Substitutions in a nanobody against a Prevotellaceae helix-turn-helix transcriptional regulator

Target sequence: MSDEDWKELADTVEKTIPNFIPRLKNKLNDKDYQICLLIRLGFTTSLIARLLGLSDAAISKSRKTMLKKLCGKIGKPKDFDKYVLQIQ

Starting nanobody, numbered sequentially along its chain: QVQLVESGGGLVQAGGSLRLSCGASGTIFSDYILGWYRQASGKQRELVASILPNGGIAYADSVKGRFTISRDNAKNTVYLQMNSLKPEDTAVYYCKALTFEGSELYRYWGQGTQVTVSS

A model of the two together, with the target as the first chain:
Amino acid sequence: MSDEDWKELADTVEKTIPNFIPRLKNKLNDKDYQICLLIRLGFTTSLIARLLGLSDAAISKSRKTMLKKLCGKIGKPKDFDKYVLQIQ
Amino acid sequence: QVQLVESGGGLVQAGGSLRLSCGASGTIFSDYILGWYRQASGKQRELVASILPNGGIAYADSVKGRFTISRDNAKNTVYLQMNSLKPEDTAVYYCKALTFEGSELYRYWGQGTQVTVSS
């Protein structure tokens, strides 16, 4: 995906979900933020991995790491997805 | 290949209402980011409303409280209900869909439908 594609996708999600920037973008590097955008849209881990050029294992590790970093919890990657999907 | 077709535009008096529809062929809308944009003569195309696959909705400030976006995934259709129309709402209205095919993001635009609001 091009930088313009990422910008358009990000602009759409950020305008739709007011808390997305303060909870996530301000606290994450660009790669991890892109993972969160795609989780919020409901994409599968496999599609996210392919779009970012990462392994499924790398995506799962990032989700667990972000769960601990942002929520203070040790848990499964799906627990992070649940957190992201509830941001409004 | 997705084709988007808008309908429901026309001439209406200020204070009136119109409902725009945008149908898609050859696909299921459920995973698409959908939106309505408008372009008034001599102006840039602007976002009017968007709806995410999981139901998140945004409106331009100029239309909040007057316009409602909705989707019917069973009919592959997105709607824009426009109430309390003003002359400044006069524009060509475009349906837009964002989707992924493989690892690439695709954009589809309708051809547009004219909305004219007379005073």
């Amino acid at each position: 995906m091009s930088d313009e594609d990422w910008k358009e996708l990000a602009d759409t999600v950020e305008k739709t979900i007011p808390n997305f920037i303060p909870r996530l973008k301000n606290k994450l590097n660009d790669k991890d933020y892109q993972i969160c955008l795609l989780i919020r849209l409901g994409f599968t881990t496999s599609l996210i991995a392919r779009l970012l050029g990462l392994s499924d294992a790398a995506i799962s590790k990032s989700r667990k790491t972000m769960l601990k970093k942002l929520c203070g919890k040790i848990g499964k990657p799906k627990d992070f997805d649940k957190y992201v999907l509830q941001i409004q | 290949q997705v084709q988007l077709v808008e309908s429901g535009g026309g001439l209406v008096q200020a204070g009136g209402s119109l409902r725009l529809s945008c149908g898609a062929s050859g696909t299921i809308f459920s995973d698409y980011i959908l939106g309505w944009y408008r372009q008034a003569s001599g102006k840039q195309r602007e976002l009017v409303a968007s709806i995410l696959p999981n139901g998140g909705i945004a409106y331009a400030d100029s239309v909040k409280g007057r316009f409602t976006i909705s989707r019917d995934n069973a009919k592959n259709t997105v709607y824009l209900q426009m109430n309390s129309l003003k002359p400044e709402d006069t524009a060509v209205y475009y349906c837009k869909a964002l989707t992924f095919e493989g690892s690439e993001l695709y954009r589809y635009w309708g051809q547009g439908t004219q909305v004219t609001v007379s005073s």

All structures and binding outcomes here are computed predictions, and none has been measured.

Q: Could F100Y and R107Y, both in CDR3, give the starting nanobody a tighter predicted hold on the target?

A: No, the predicted hold is far looser. F100 originally rests against target M1, F43 and L51, while R107 forms salt bridges with target D5 and E8. The variant has no reliable modelled pose. Adding a hydroxyl to a hydrophobic patch and removing a positive charge could each be costly. The starting design remains the template, the best design so far.

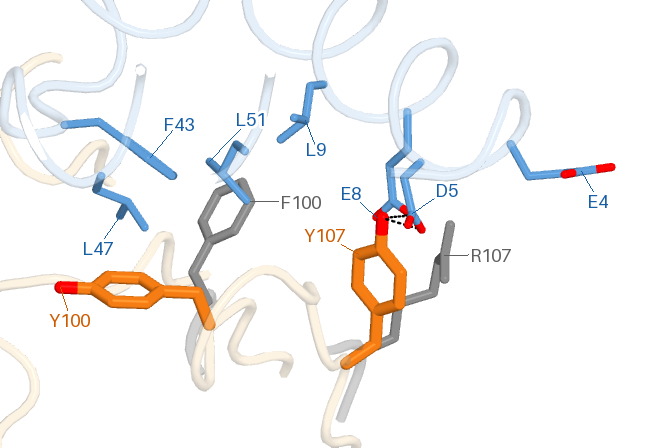
F100Y and R107Y near target D5, E8, F43 and L51, with old side chains gray, new ones orange and target residues blue. Each close-up shows one of several predicted models, with close polar atoms joined by dashes; a bond that most other predictions lack is treated as absent in the text.

Q: Does the variant with A58P in CDR2 and L105V in CDR3 retain less predicted affinity than the template?

A: Yes, it is predicted to retain less. P58 keeps alanine's contact with target T16, but the shorter V105 touches only target M1, losing D5. The pose shifts, gaining contacts with target F43 and T12 while binder L52, L98 and F100 each lose one. Either substitution could be responsible, and neither is kept.

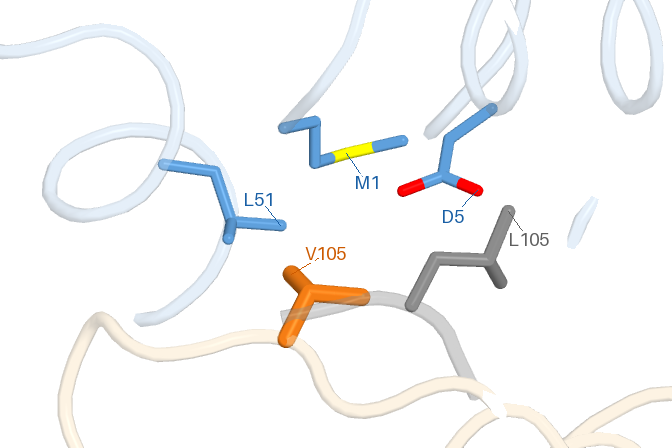
L105V with target M1, D5 and L51.

Q: How does the binder with N54A in CDR2 and S103L in CDR3 compare with the template?

A: It probably outperforms the template in predicted binding. A54 gives up asparagine's hydrogen bonds to target R40, but L103 settles against target R50 and L51, which serine only grazed. The added nonpolar contact plausibly outweighs the lost bonds, although the two changes are not separated here. Both enter the template.

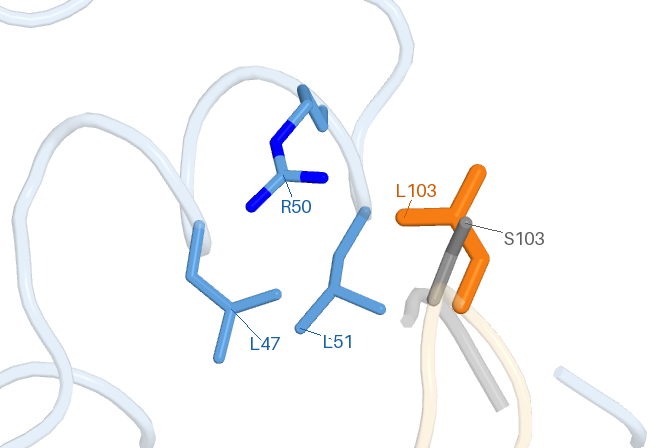
S103L with target L47, R50 and L51.

Q: Would P53V in CDR2 tighten or loosen the predicted grip?

A: Neither, likely. Proline lies against target L41, whereas valine contacts G42 and makes a backbone hydrogen bond with L41. Unlike proline, valine has a backbone NH to offer, but the exchange appears roughly even. The template keeps P53.

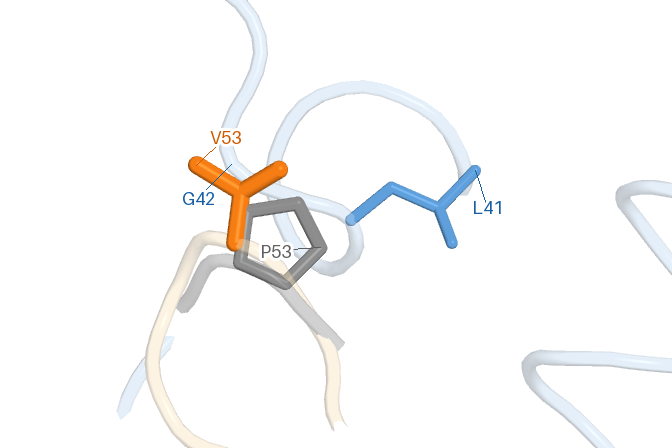
P53V with target L41 and G42.

Q: Could P53I with L103G give the binder a tighter modelled hold?

A: No, the modelled hold is far looser. Position 53 moves its contact from target L41 to F43, while G103 loses leucine's packing against target R50 and L51 and merely brushes M1 and L51. Removing that side chain, and perhaps loosening CDR3, is a likely cause. The pair is discarded.

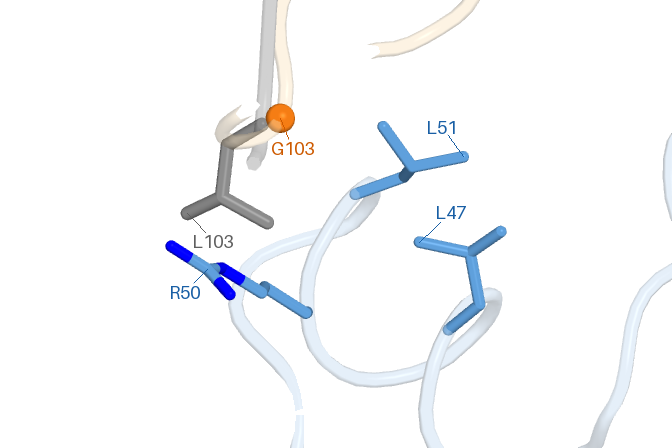
L103G with target L47, R50 and L51.

Q: Does P53I alone leave less predicted affinity than the template has?

A: No, it is predicted to hold more. In place of proline's contact with target L41, isoleucine lies against G42 and F43. Its extra carbon appears to reach an aromatic ring that valine did not. This also points to L103G as the source of the previous loss. P53I joins the template.

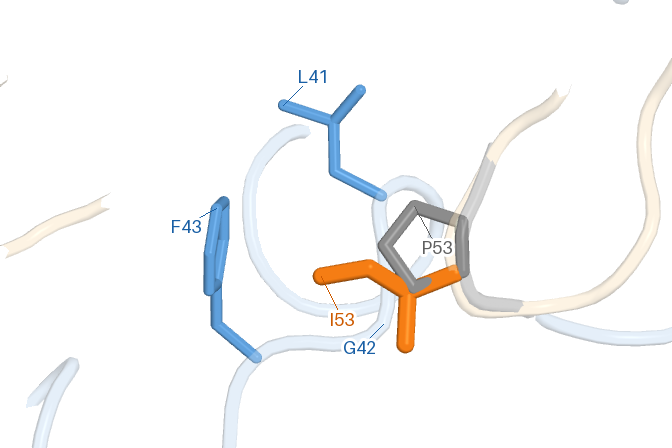
P53I with target L41, G42 and F43.

Q: How do I53V and R107I together affect the binder?

A: The variant probably underperforms the template in predicted binding. V53 keeps target G42 and bonds to the L41 backbone, but loses F43. I107 still touches target E8 yet cannot form arginine's salt bridges with D5 and E8. Valine only matched proline earlier, so position 53 probably explains some of the loss, and the missing charge may add to it. Neither is kept.

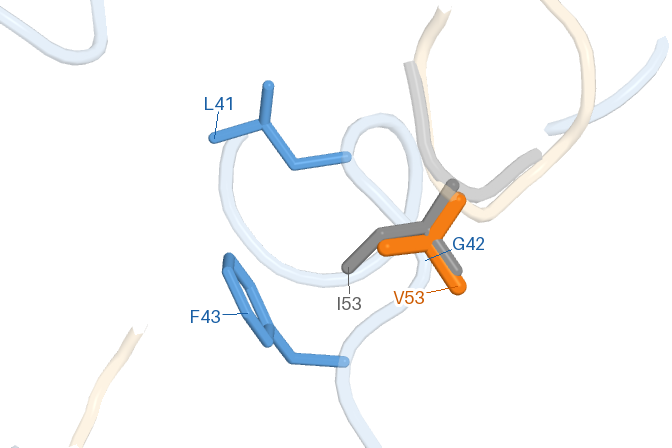
I53V with target L41, G42 and F43.

Q: Would G102S and L105V, both in CDR3, tighten or loosen the predicted grip?

A: Loosen it, by a large predicted margin. In the template, G102 skims target L47 and L105 sits against target D5 and L9. The variant cannot be placed with confidence, so its contacts offer no explanation. L105V has now appeared in two weaker pairs, which suggests that leucine's reach matters without proving it. The template stands.

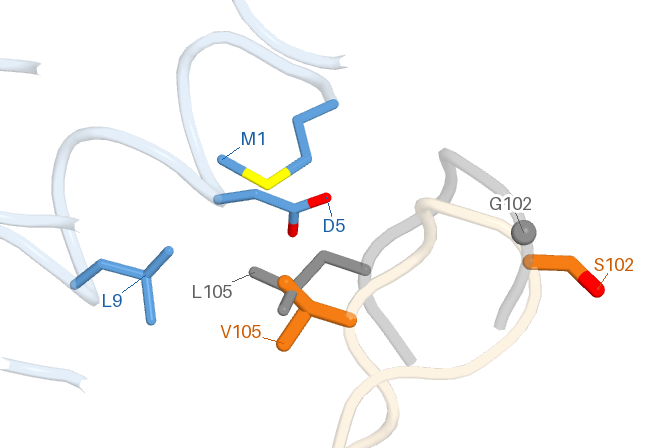
G102S and L105V with target M1, D5 and L9.

Q: Could I53V with L105N give the binder a tighter predicted hold?

A: No, a far looser hold is predicted. Position 53 loses target G42 and F43, position 105 loses D5 and L9, and neither finds a stable replacement. The pose shifts, with binder I33, L52 and L98 also losing contacts, though L98 picks up target L9. A polar amide probably substitutes poorly for leucine here, compounding the shortening at 53. Both are dropped.

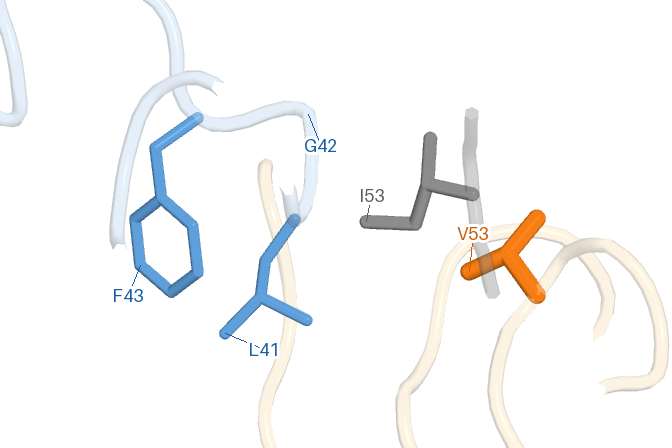
I53V with target L41, G42 and F43.

Q: Does the variant with I53T and G56P, both in CDR2, retain less predicted affinity?

A: Yes, it is predicted to retain much less. T53 only grazes target L41, giving up G42 and F43. P56 presses on target I17 and R40, where glycine lightly touched T16 and I17. Binder I33 also loses target F43, and F100 loses target L47. The smaller, more polar threonine and a stiffened loop may both contribute. The template is unchanged.

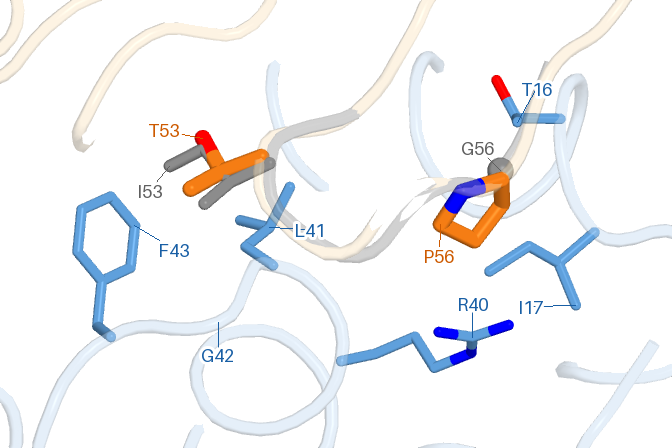
I53T and G56P with target I17, R40, L41, G42 and F43.

Q: How does the binder with F100M and R107K compare with the template?

A: It probably falls short in predicted binding. M100 keeps target M1, F43 and L51 but loses phenylalanine's contacts with L9 and L47. K107 bridges to target E8 alone, whereas arginine's broader charged group also reaches D5. Binder E104 ends up near the like-charged target D5, and I53 loses target G42. These losses may add up, and the pair is set aside.

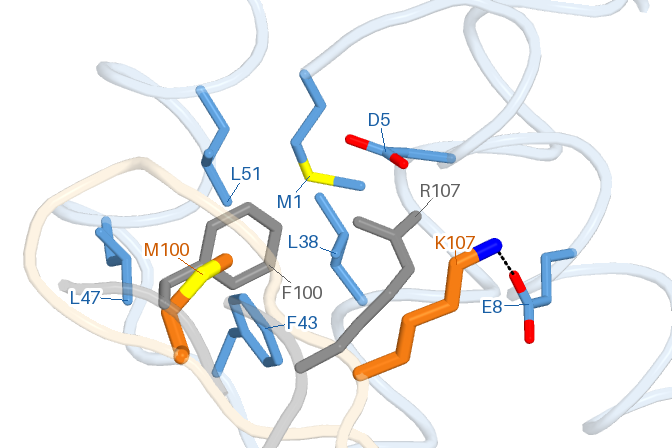
F100M and R107K with target D5, E8, F43, L47 and L51.

Q: Would L52V and I53T in CDR2 tighten or loosen the modelled grip?

A: Loosen it, the prediction says. V52 keeps target T16 and I17 but no longer reaches L41, and T53 loses G42 and F43 with no lasting contact in return. Binder I33 again loses target F43, and F100 loses target L47. Shrinking both neighbors probably leaves the hydrophobic surface poorly covered. Neither is carried forward.

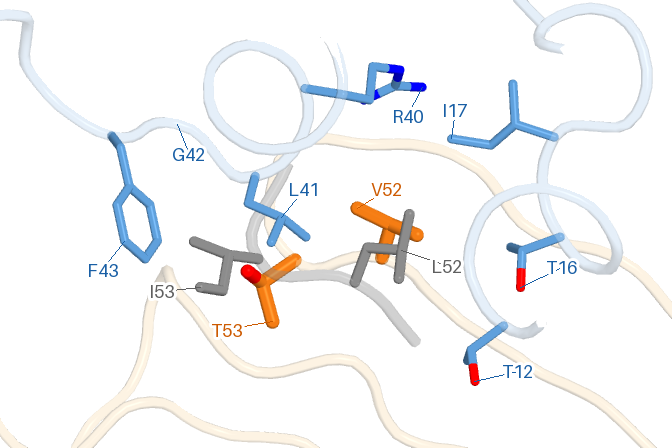
L52V and I53T with target T16, I17, L41, G42 and F43.

Q: Could I57Q in CDR2 with R107E give the binder a tighter predicted hold?

A: No, the predicted hold is far looser. Position 57 just brushes target T16 with either side chain. E107, however, replaces the salt bridges to target D5 and E8 with a negative charge beside E8. That reversal is the likelier cause, and the template stays as it is.

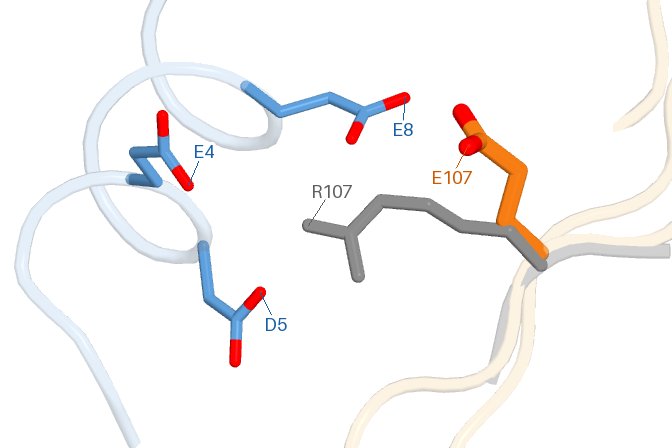
R107E with target E4, D5 and E8.

Q: Does the variant with A58N and the CDR3 substitution K96R retain less predicted affinity?

A: No, it is predicted to retain about the same. N58 touches target T16 as alanine did, and R96 preserves lysine's salt bridge with target E8. Binder A54 and G55 gain backbone hydrogen bonds to target L41 and R40, respectively, while R107 loses its packing against E8. With no evident net gain, neither substitution is adopted.

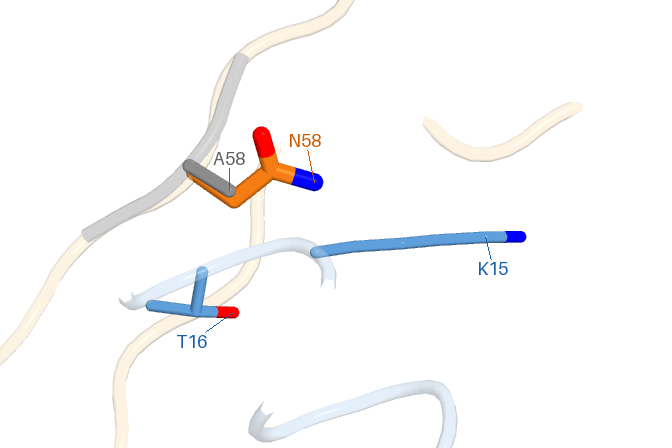
A58N with target K15 and T16.

Q: How does A58N by itself affect the binder?

A: It probably matches the template in predicted binding. The contact with target T16 persists, and the amide finds no new partner. Together with the previous trial, this suggests that K96R is also roughly neutral. A58 stays.

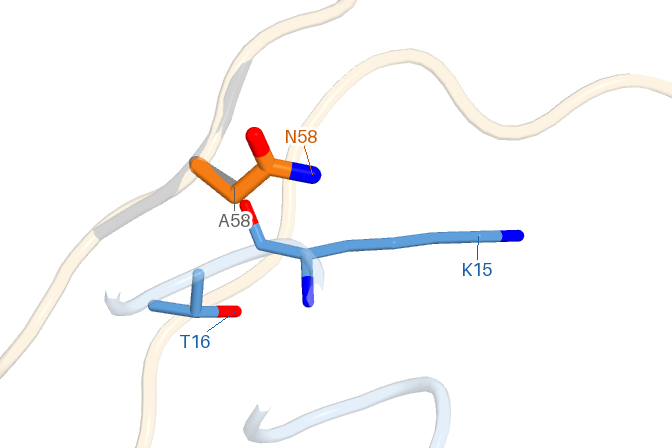
A58N on its own with target K15 and T16.

Q: Would A54S with E104K in CDR3 tighten or loosen the predicted grip?

A: Tighten it, according to the prediction. Alanine made only glancing contacts, whereas S54 hydrogen-bonds to target R40, including its backbone, and forms a backbone bond with L41. Binder L52 loses target I17. Position 104 has no persistent contact before or after, though lysine may suit the acidic stretch around target D5. The credit cannot be divided, and both enter the template.

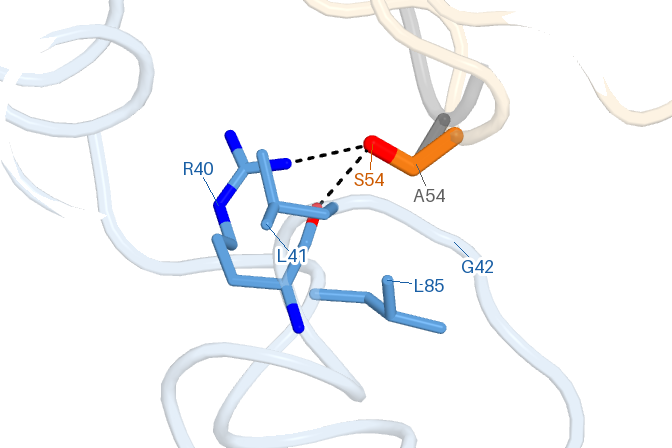
A54S with target R40, L41, G42 and L85.

Q: Could D31G in CDR1 with G102A give the binder a tighter modelled hold?

A: No, the modelled hold stays similar. Position 31 skims target F43 either way, A102 loses glycine's faint contact with target L47, and binder F100 gains target L38. Both substituted positions seem peripheral to the contact surface. The template is retained.

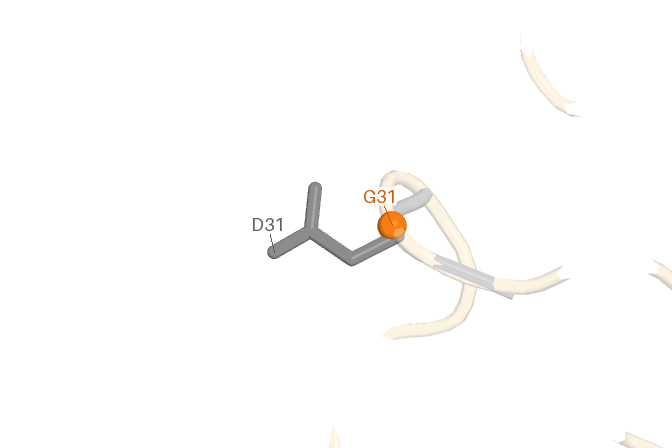
D31G, with no target residue near enough to be drawn.

Q: Does the variant with L52I and F100I retain less predicted affinity than the template?

A: No, it is predicted to hold more. I52 keeps leucine's contacts with target T16 and L41. I100 keeps target F43, L47 and L51 but gives up M1 and L9. Binder A58 gains target K15, while L103 loses target R50. The contacts do not readily explain the gain, though the branched side chains may fit more snugly. Both are kept.

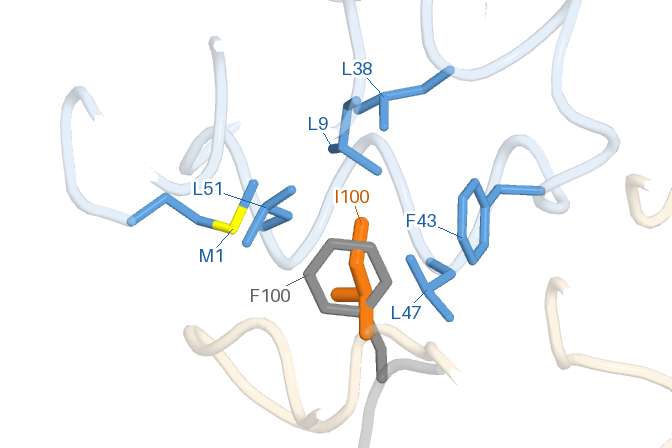
F100I with target M1, L9, L38, F43, L47 and L51.

The best design overall carries L52I, P53I, N54S, F100I, S103L and E104K. It has a confidently modelled interface and is predicted to bind far better than the starting nanobody.

Final sequence: QVQLVESGGGLVQAGGSLRLSCGASGTIFSDYILGWYRQASGKQRELVASIIISGGIAYADSVKGRFTISRDNAKNTVYLQMNSLKPEDTAVYYCKALTIEGLKLYRYWGQGTQVTVSS

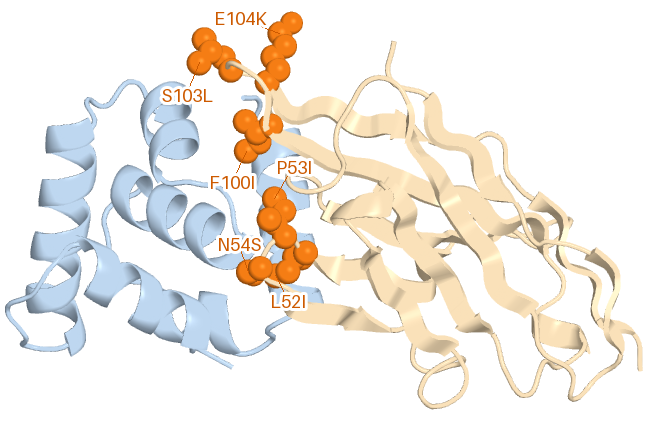
The final complex, with the target pale blue, the binder pale orange and side chains that differ from the start as orange spheres.

The predictions favor a binder that covers the target's L41, F43, L47 and L51 with sizeable hydrophobic side chains. Binder I33 and I52 cover L41, I53 reaches G42 and F43, I100 spans F43, L47 and L51, and L103 adds to L51. Isoleucine at 53 and leucine rather than glycine at 103 have the most direct support. Leucine at 105, against target D5 and L9, also appears preferred, though it is only ever changed in pairs.

Around this surface, the predictions favor positive charge facing the acidic helix: lysine or arginine at binder 96 for target E8, and arginine at 107 for both D5 and E8. A small hydrogen-bonding residue at 54 appears to suit target R40. They disfavor designs that shorten the hydrophobic side chains at 53, 103 or 105 or make them polar, and designs that replace R107, especially with an acid.